Mutations in a minibinder directed at a DUF6794 domain-containing protein

Target, a DUF6794 domain-containing protein from Nitrosomonadales: MIRPSSLHGAVGIIRATFPAEELQAWAAQPEGSAGGQAHFELGMWIRNNWVHGSGSPLATQIEKFAGVIDADQISAAIVKALWRVLNGLPCSEIEELVKPSQSRITLEWD

Starting binder: SSFFLAMIKTPEQLINYLRDLKRYAKSERIRRRIDEKIREVREHPEAIRRLLAKIRARVRAGGDVESLRRLLAEVRELVREVAAEQ

The two are predicted to dock like this:
């Protein structure tokens, strides 16, 4: 299994893994409903493959950037990014959560 | 939906899915039903592997998957019951 190091990478893997017609039907729901419905399907797949066990560089980055969060929150961020991409919407807020923590490192030294 | 079929291609993947589902189950009855399903898959891994392969082959061919409906229905029912506990 390829383990993503970015939100764009994760979205790309999901789009390549799951049938396009199923993703389109899922994405046609309102954002909140889509997120809630995904929790025990797509979200569980994300947690099993990218958060639990060996994890992924993306999960580690989200944890480090966002602080103390759990696997449900990590997978929800990825699901939100996917939903927004499939709806042609910007996902800059979620991308900001996974930015490298270089500015955080600088602040800690100060 | 066919998300389930794309998520679970091997007996090992089905077991991992059920173990993670169990983490969210609150009632002992549901947790025991999940454990029972895990044991069934562990006891018959090649039979389950062949069943999962048949599901994917028949879905691609547009054929009837009635022989496979029981497994999918049981897992989906467990998912619905766990979700209702949240």
């Amino acid at each position: 299994m390829i383990r993503p190091s970015s939100l764009h990478g994760a979205v790309g893997i999901i789009r390549a893994t799951f049938p396009a017609e199923e993703l389109q039907a899922w994405a046609a729901q309102p954002e909140g409903s889509a997120g809630g419905q995904a929790h025990f399907e797509l979200g569980m797949w994300i947690r099993n493959n990218w958060v639990h066990g060996s994890g992924s560089p993306l999960a580690t980055q989200i944890e480090k950037f966002a602080g103390v969060i759990d696997a449900d929150q990590i997978s929800a961020a990825i699901v939100k990014a996917l939903w927004r991409v499939l709806n042609g919407l910007p996902c800059s807020e979620i991308e900001e959560l996974v930015k490298p923590s270089q500015s955080r490192i600088t602040l800690e030294w100060d | 939906s066919s998300f389930f079929l794309a998520m679970i291609k091997t007996p090992e993947q089905l077991i991992n899915y059920l173990r993670d589902l169990k983490r969210y189950a609150k009632s002992e009855r549901i947790r025991r039903r999940i454990d029972e399903k895990i044991r069934e898959v562990r006891e018959h891994p090649e039979a389950i592997r062949r069943l999962l392969a048949k599901i994917r082959a028949r879905v691609r061919a547009g054929g009837d998957v009635e022989s496979l409906r029981r497994l999918l229905a049981e897992v989906r029912e467990l998912v619905r019951e766990v979700a209702a506990e949240q």

All structures here are modeled, and every verdict on binding is a prediction from those models, not a measurement.

Variant 1. The binder receives arginine in place of Met7, glutamate in place of Tyr17 and threonine in place of Val82. Met7 lies against target Phe18, Glu41 and Trp45. Tyr17 hydrogen-bonds to the backbone of target Phe40 and touches Met44, while Val82 meets Phe40. The combination is computed to be unfavorable, and no reliable complex emerges. Making three largely nonpolar contacts more polar probably costs hydrophobic packing.

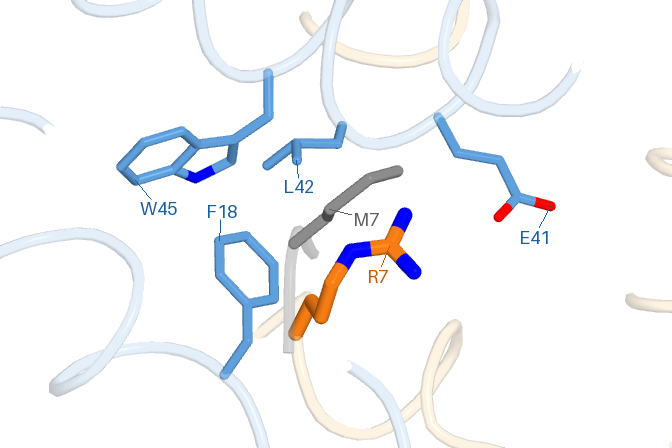
Arginine in place of Met7, overlaid on the earlier pose near target Phe18, Glu41 and Trp45, with the old side chain gray, the new orange and target residues blue. These views use one predicted model apiece and draw its polar contacts as dashes; the discussion ignores those that don't recur across predictions.

Variant 2. Leucine stands in place of Phe3, which contacts target Phe18, Glu22, Leu23 and Trp26 from helix 1. Serine replaces Thr10 and proline Val59, both non-contacting loop residues, and glutamine replaces Asn16, which grazes target Asn48. The result is computed to be favorable and becomes the working design. Leu3 keeps the same partners, Gln16 still grazes Asn48, and binder Gln86 slips from target Phe40, so contacts do not explain the gain.

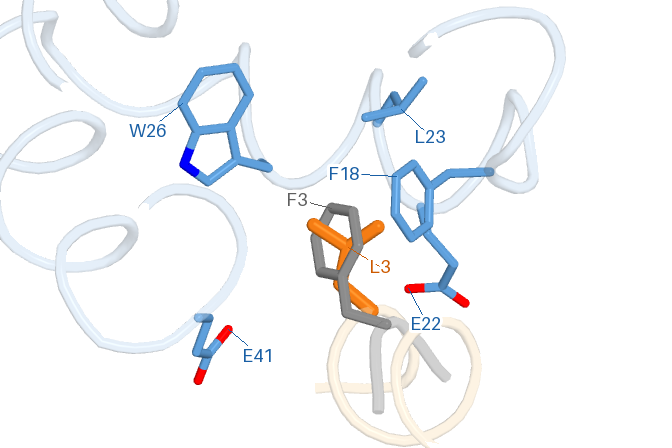
Leucine in place of Phe3, with target Phe18, Glu22, Leu23 and Trp26.

Variant 3. Glutamate in place of Arg23 accompanies lysine in place of Arg76 and valine in place of Ala83. The original residues respectively hydrogen-bond to target His52, brush Glu41 and touch Phe40. Together the mutations are computed to be unfavorable. Val83 retains Phe40, while Glu23 and Lys76 make no lasting contact. The cost cannot be assigned to any one change.

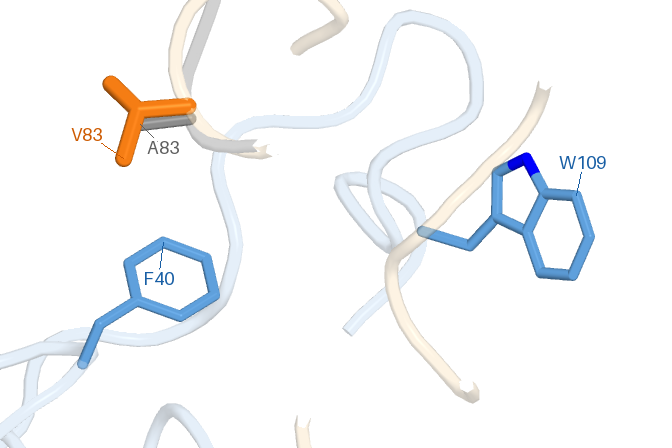
Valine in place of Ala83, with target Phe40 and Trp109.

Variant 4. Isoleucine appears in place of both Met7, beside target Phe18, Glu41 and Trp45, and Val79, beside target Phe40. Serine replaces Gln16, near target Asn48, and the non-contacting Gly62. This set is computed to be unfavorable. Both isoleucines keep their predecessors' partners and binder Gln86 regains Phe40, while Ser16 loses a marginal contact. These shifts explain little.

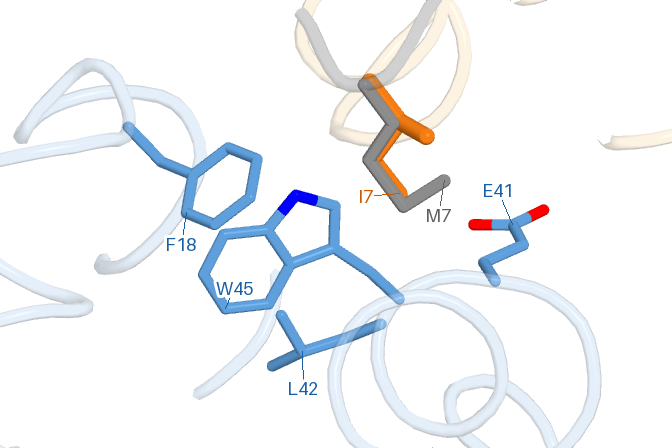
Isoleucine in place of Met7, with target Phe18, Glu41 and Trp45.

Variant 5. The mutations are tyrosine in place of Ala6, arginine in place of Tyr24 and asparagine in place of Val79. Ala6 touches target Phe18 and Val79 target Phe40, while Tyr24, on helix 2, meets Phe40 and hydrogen-bonds to Arg47 and Asp72. Their effect is computed to be unfavorable. Tyr6 adds target Pro19, Asn79 bonds to the Phe40 backbone, and Arg24 forms a salt bridge with Asp72. However, Arg24 also sits near the like-charged Arg47, and binder Asp20 loses its bond to target Asn48. A neutral hydroxyl may suit this oppositely charged pair better.

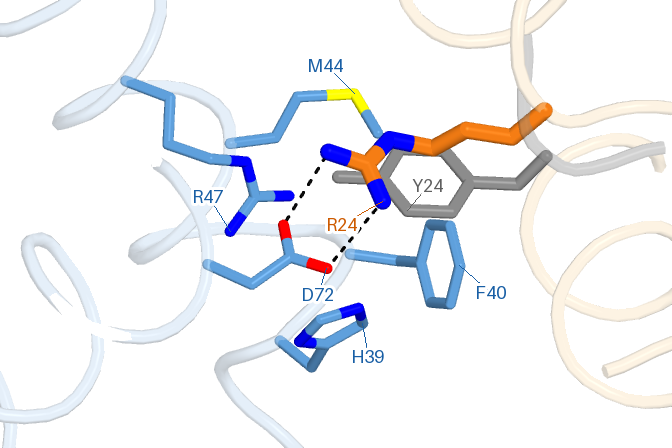
Arginine in place of Tyr24, with target Phe40, Arg47 and Asp72.

Variant 6. Lysine goes in place of Tyr17, isoleucine in place of Leu21 and serine in place of Ala83. All three originals engage target Phe40, Tyr17 through a backbone hydrogen bond. The variant is computed to be strongly unfavorable and has no dependable binding mode. Losing an aromatic ring and adding polarity around Phe40 is a plausible cause.

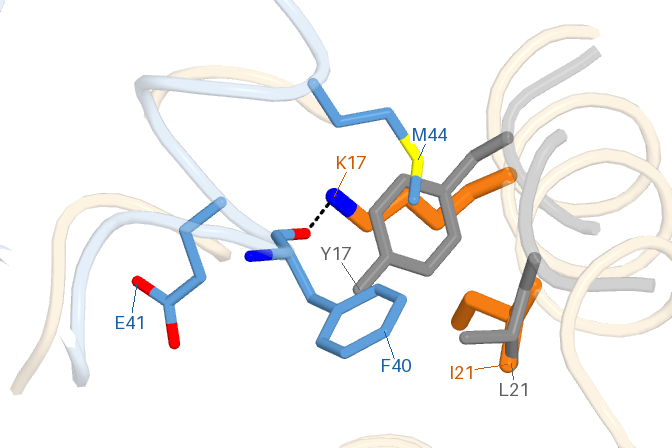
Lysine in place of Tyr17 and isoleucine in place of Leu21, with target Phe40 and Met44.

Variant 7. Arginine in place of Tyr17 comes with asparagine for Ser2, lysine for Arg23 and isoleucine for Ala83. Tyr17 and Ala83 adjoin target Phe40, while Ser2 and Arg23 hydrogen-bond to target Glu22 and His52, respectively. Binding is computed to be very unfavorable by comparison, with the placement uncertain. Arginine can donate hydrogen bonds but may poorly replace tyrosine's ring against target Met44.

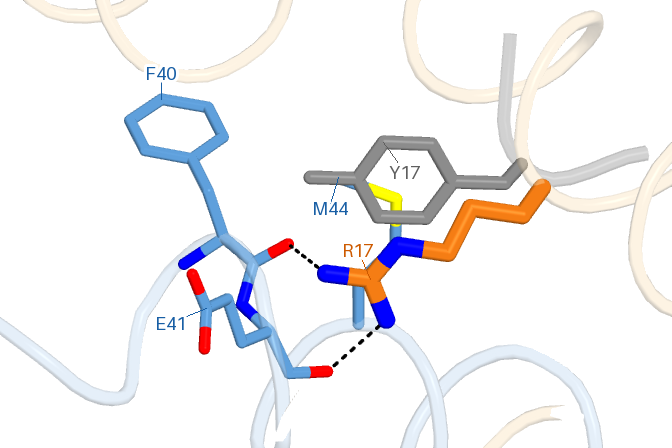
Arginine in place of Tyr17, with target Phe40, Glu41 and Met44.

Variant 8. Histidine is put in place of Leu3, in the target's Phe18 and Trp26 patch. On helix 5, tyrosine replaces Val79 and phenylalanine Val82, both neighbors of target Phe40. These changes are computed to be markedly unfavorable, leaving no credible complex. Two added rings may crowd Phe40, and histidine may be too polar for its patch.

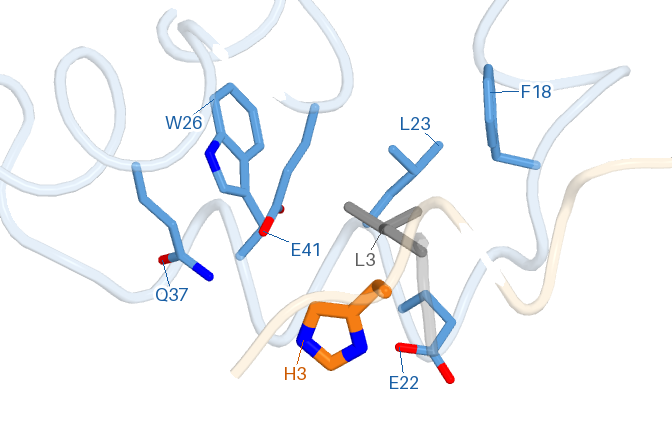
Histidine in place of Leu3, with target Phe18, Leu23 and Trp26.

Variant 9. This variant has glutamate in place of Met7, which meets target Phe18, Glu41 and Trp45. Isoleucine replaces Val82 and tyrosine Ala83, both against target Phe40. It is computed to be highly unfavorable and cannot be positioned reliably. A carboxylate between aromatic rings and near Glu41 is a likely liability, as is the bulk of Tyr83.

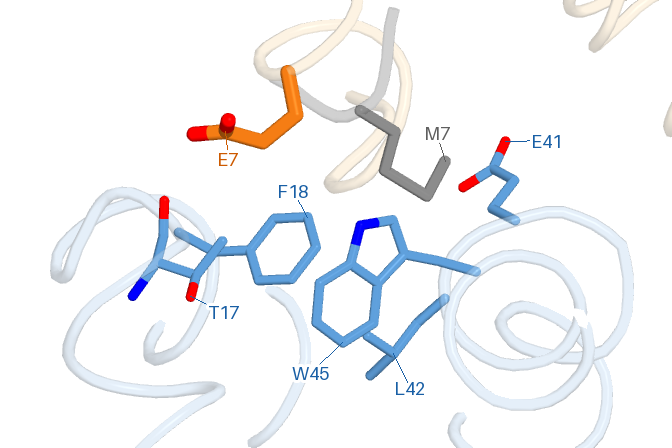
Glutamate in place of Met7, with target Phe18, Glu41 and Trp45.

Variant 10. Helix 2 takes glycine in place of Asp20, which touches target Met44 and hydrogen-bonds to Asn48, and proline in place of Arg23, the partner of target His52. Isoleucine replaces Val82 beside target Phe40. The outcome is computed to be strongly favorable, and all three mutations enter the working design. Gly20 only skims Met44 and Asn48, Pro23 makes no steady contact, and Ile82 keeps Phe40. Binder Gln16 now rests against Asn48 with a backbone hydrogen bond, and Leu21 reaches Met44. Although glycine and proline usually destabilize helices, here they may let helix 2 settle closer.

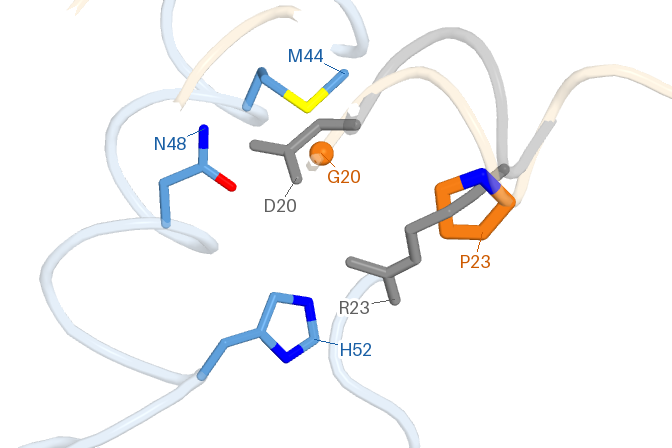
Glycine in place of Asp20 and proline in place of Arg23, with target Met44, Asn48 and His52.

Variant 11. Proline is introduced in place of Tyr17, the partner of target Phe40 and Met44. Glutamate replaces Lys9 and methionine Arg76, which lightly touch target Thr17 and Glu41, respectively. The trio is computed to be severely unfavorable, with no trustworthy pose. Proline lacks tyrosine's ring and hydroxyl and could distort helix 2.

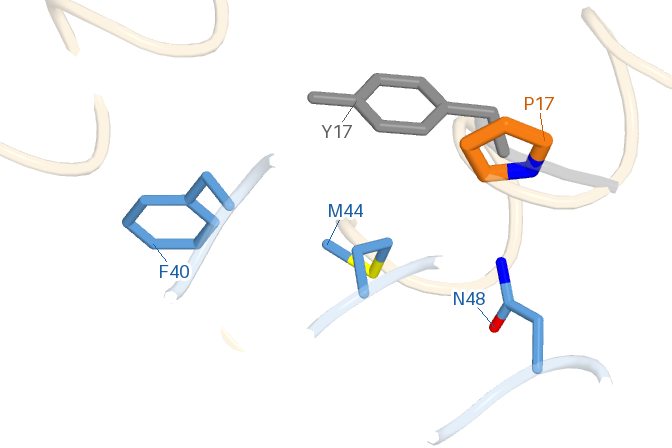
Proline in place of Tyr17, overlaid on the earlier pose near target Phe40 and Met44.

Variant 12. Isoleucine in place of Leu3 joins leucine in place of Ala6 and isoleucine in place of Gln86. Leu3 contacts target Phe18, Glu22 and Trp26, Ala6 meets Phe18 and Pro19, and Gln86 grazes Phe40. Overall, the exchange is computed to be unfavorable. Leu6 keeps its partners and Ile86 engages Phe40, but Ile3 misses Trp26. Binder Gln16 also loses its hydrogen bond, and Ala83 leaves Phe40. The altered helix 1 side chains may shift the whole binder.

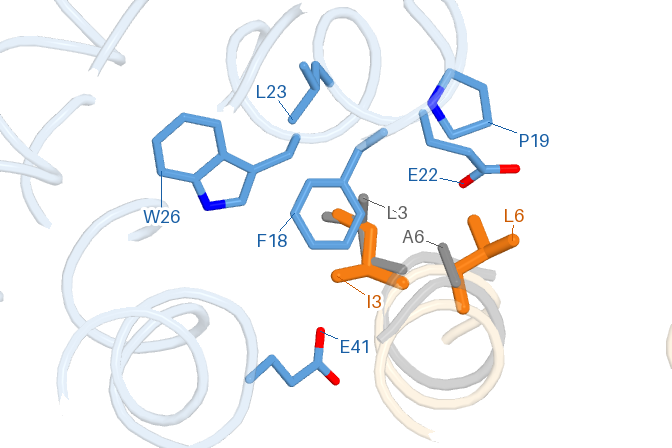
Isoleucine in place of Leu3 and leucine in place of Ala6, with target Phe18, Pro19 and Trp26.

Variant 13. Phenylalanine returns in place of Leu3, with leucine in place of Met7 and serine in place of Gln16. Leu3 and Met7 flank target Phe18, and Gln16 bonds to target Asn48. The result is computed to be sharply unfavorable. Phe3 gains target Leu23, Glu41 and Leu42 but loses Trp26, while Leu7 keeps methionine's partners. Ser16 scarcely reaches Asn48, which may account for part of the loss.

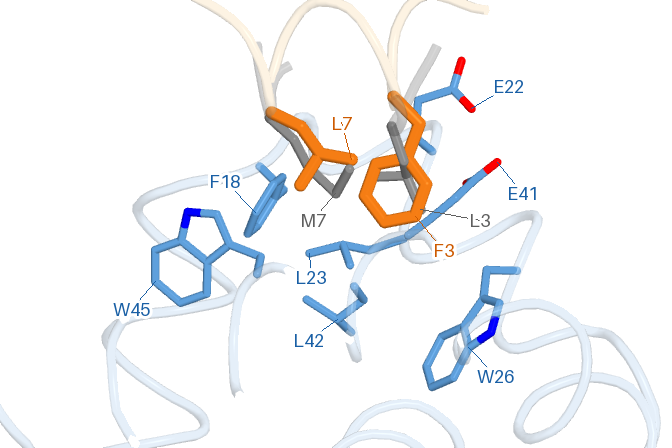
Phenylalanine in place of Leu3 and leucine in place of Met7, with target Phe18, Trp26 and Trp45.

Variant 14. Aspartate sits in place of Lys9, serine in place of Gly20 and arginine in place of Val79. Lys9 brushes target Thr17, Gly20 skims Met44 and Asn48, and Val79 meets Phe40. These mutations are computed to be unfavorable. Asp9 makes no stable contact, Arg79 adds a salt bridge to target Glu41, and Ser20 touches Met44 and bonds to Asn48. Binder Gln16 loses its own bond, suggesting that a side chain at position 20 competes for Asn48.

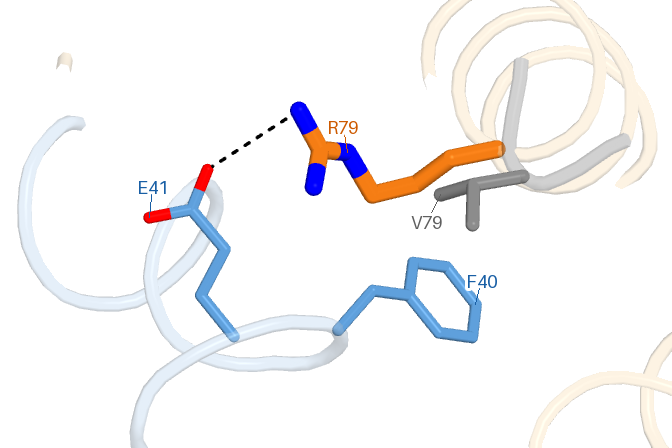
Arginine in place of Val79, with target Phe40 and Glu41.

Variant 15. Glutamate in place of Tyr17, which engages target Phe40 and Met44, is combined with valine in place of Leu3, beside target Phe18 and Trp26. Glycine replaces Lys9 and arginine Gln86, which graze target Thr17 and Phe40, respectively. The whole is computed to be strongly unfavorable, and the binder adopts a different pose. Val3, Gly9 and Arg86 lack steady contacts. Glu17 touches Phe40 and Met44 and pairs with target Arg47, but approaches the like-charged Asp72. The salt bridge apparently cannot offset the lost contacts.

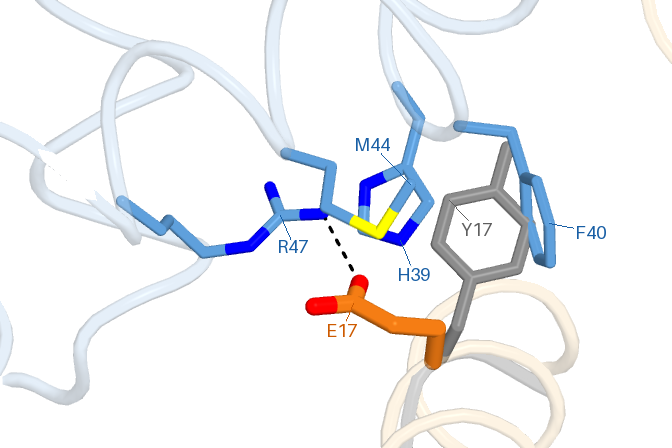
Glutamate in place of Tyr17, with the old binder overlaid on the new pose near target Phe40, Met44 and Arg47.

Variant 16. Phenylalanine in place of Leu3 and isoleucine in place of Met7, both at target Phe18, accompany serine in place of Gln16, the partner of target Asn48. This combination is computed to be unfavorable. Phe3 contacts broadly, keeping target Trp26 and adding a backbone hydrogen bond with Glu41, and Ile7 retains methionine's partners. Ser16 again nearly loses Asn48, and binder Ala6 leaves target Pro19. Only position 7 differs from variant 13, so isoleucine appears less costly than leucine in this background.

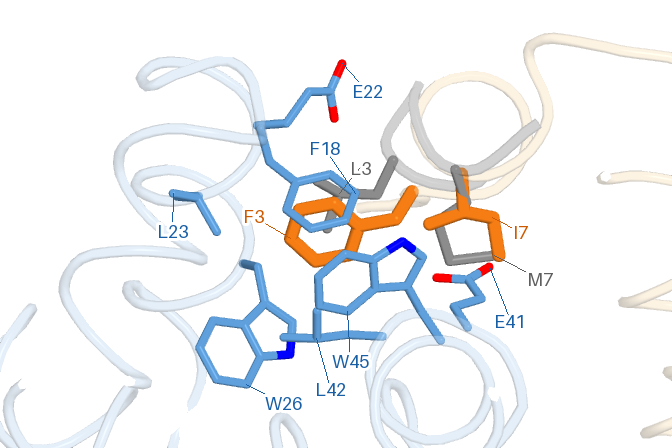
Phenylalanine in place of Leu3 and isoleucine in place of Met7, with target Phe18, Trp26 and Glu41.

Variant 17. Methionine in place of Leu3 and leucine in place of Met7 alter the contacts with target Phe18. Phenylalanine replaces Tyr24, which lies against target His39, Phe40 and Met44 and hydrogen-bonds to Arg47 and Asp72. The variant is computed to be deeply unfavorable, with no well-defined complex. The missing hydroxyl is a likely factor, though Leu7 may contribute.

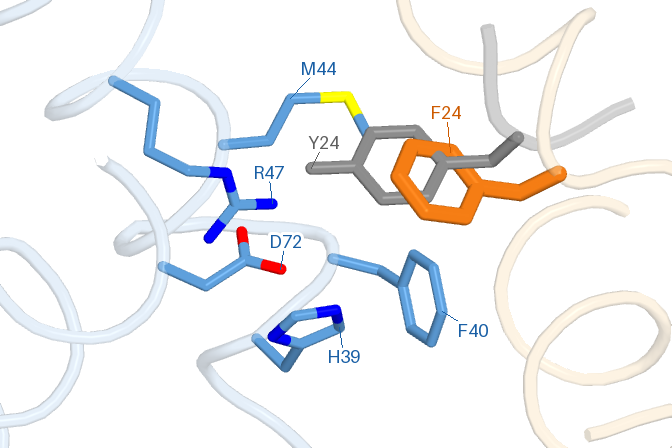
Phenylalanine in place of Tyr24, with target His39, Phe40, Arg47 and Asp72.

The best design is variant 10, which also carries the mutations of variant 2. It has a confidently modeled interface and is predicted to bind far better than the starting binder.

Final binder: SSLFLAMIKSPEQLIQYLRGLKPYAKSERIRRRIDEKIREVREHPEAIRRLLAKIRARPRAGGDVESLRRLLAEVRELVREIAAEQ

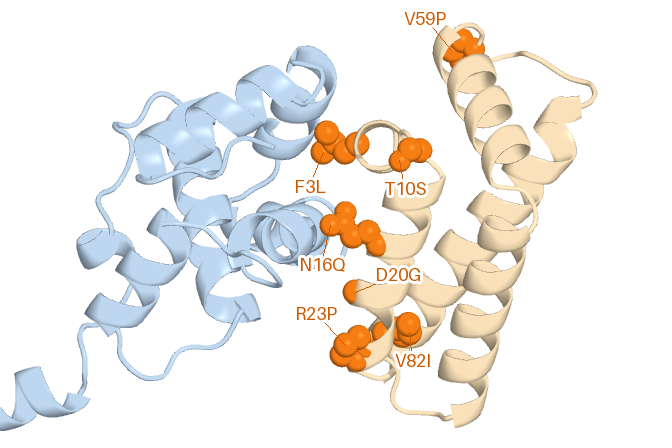
The final complex, with the target pale blue, the binder pale orange and side chains differing from the start as orange spheres.

Because mutations always come in groups, most single-position preferences are inferences. The predictions favor nonpolar coverage of two target regions. Around target Phe18, Trp26 and Trp45, they favor binder Leu3, a small Ala6 and a flexible Met7, with Ser2 bonding to target Glu22. Around target Phe40, they favor Leu21 and the modest aliphatic side chains of Val79, Ile82 and Ala83.

The binder's two tyrosines combine ring contacts with hydrogen bonds, Tyr17 to the target's Phe40 backbone and Tyr24 to its Arg47 and Asp72. Every variant replacing either is computed to be unfavorable. At target Asn48, the predictions favor binder Gln16 with room left by Gly20, and the bond to target His52 appears dispensable. They argue against charges at binder positions 7, 17 and 24, aromatic bulk beside target Phe40, and giving up existing contacts for a new salt bridge.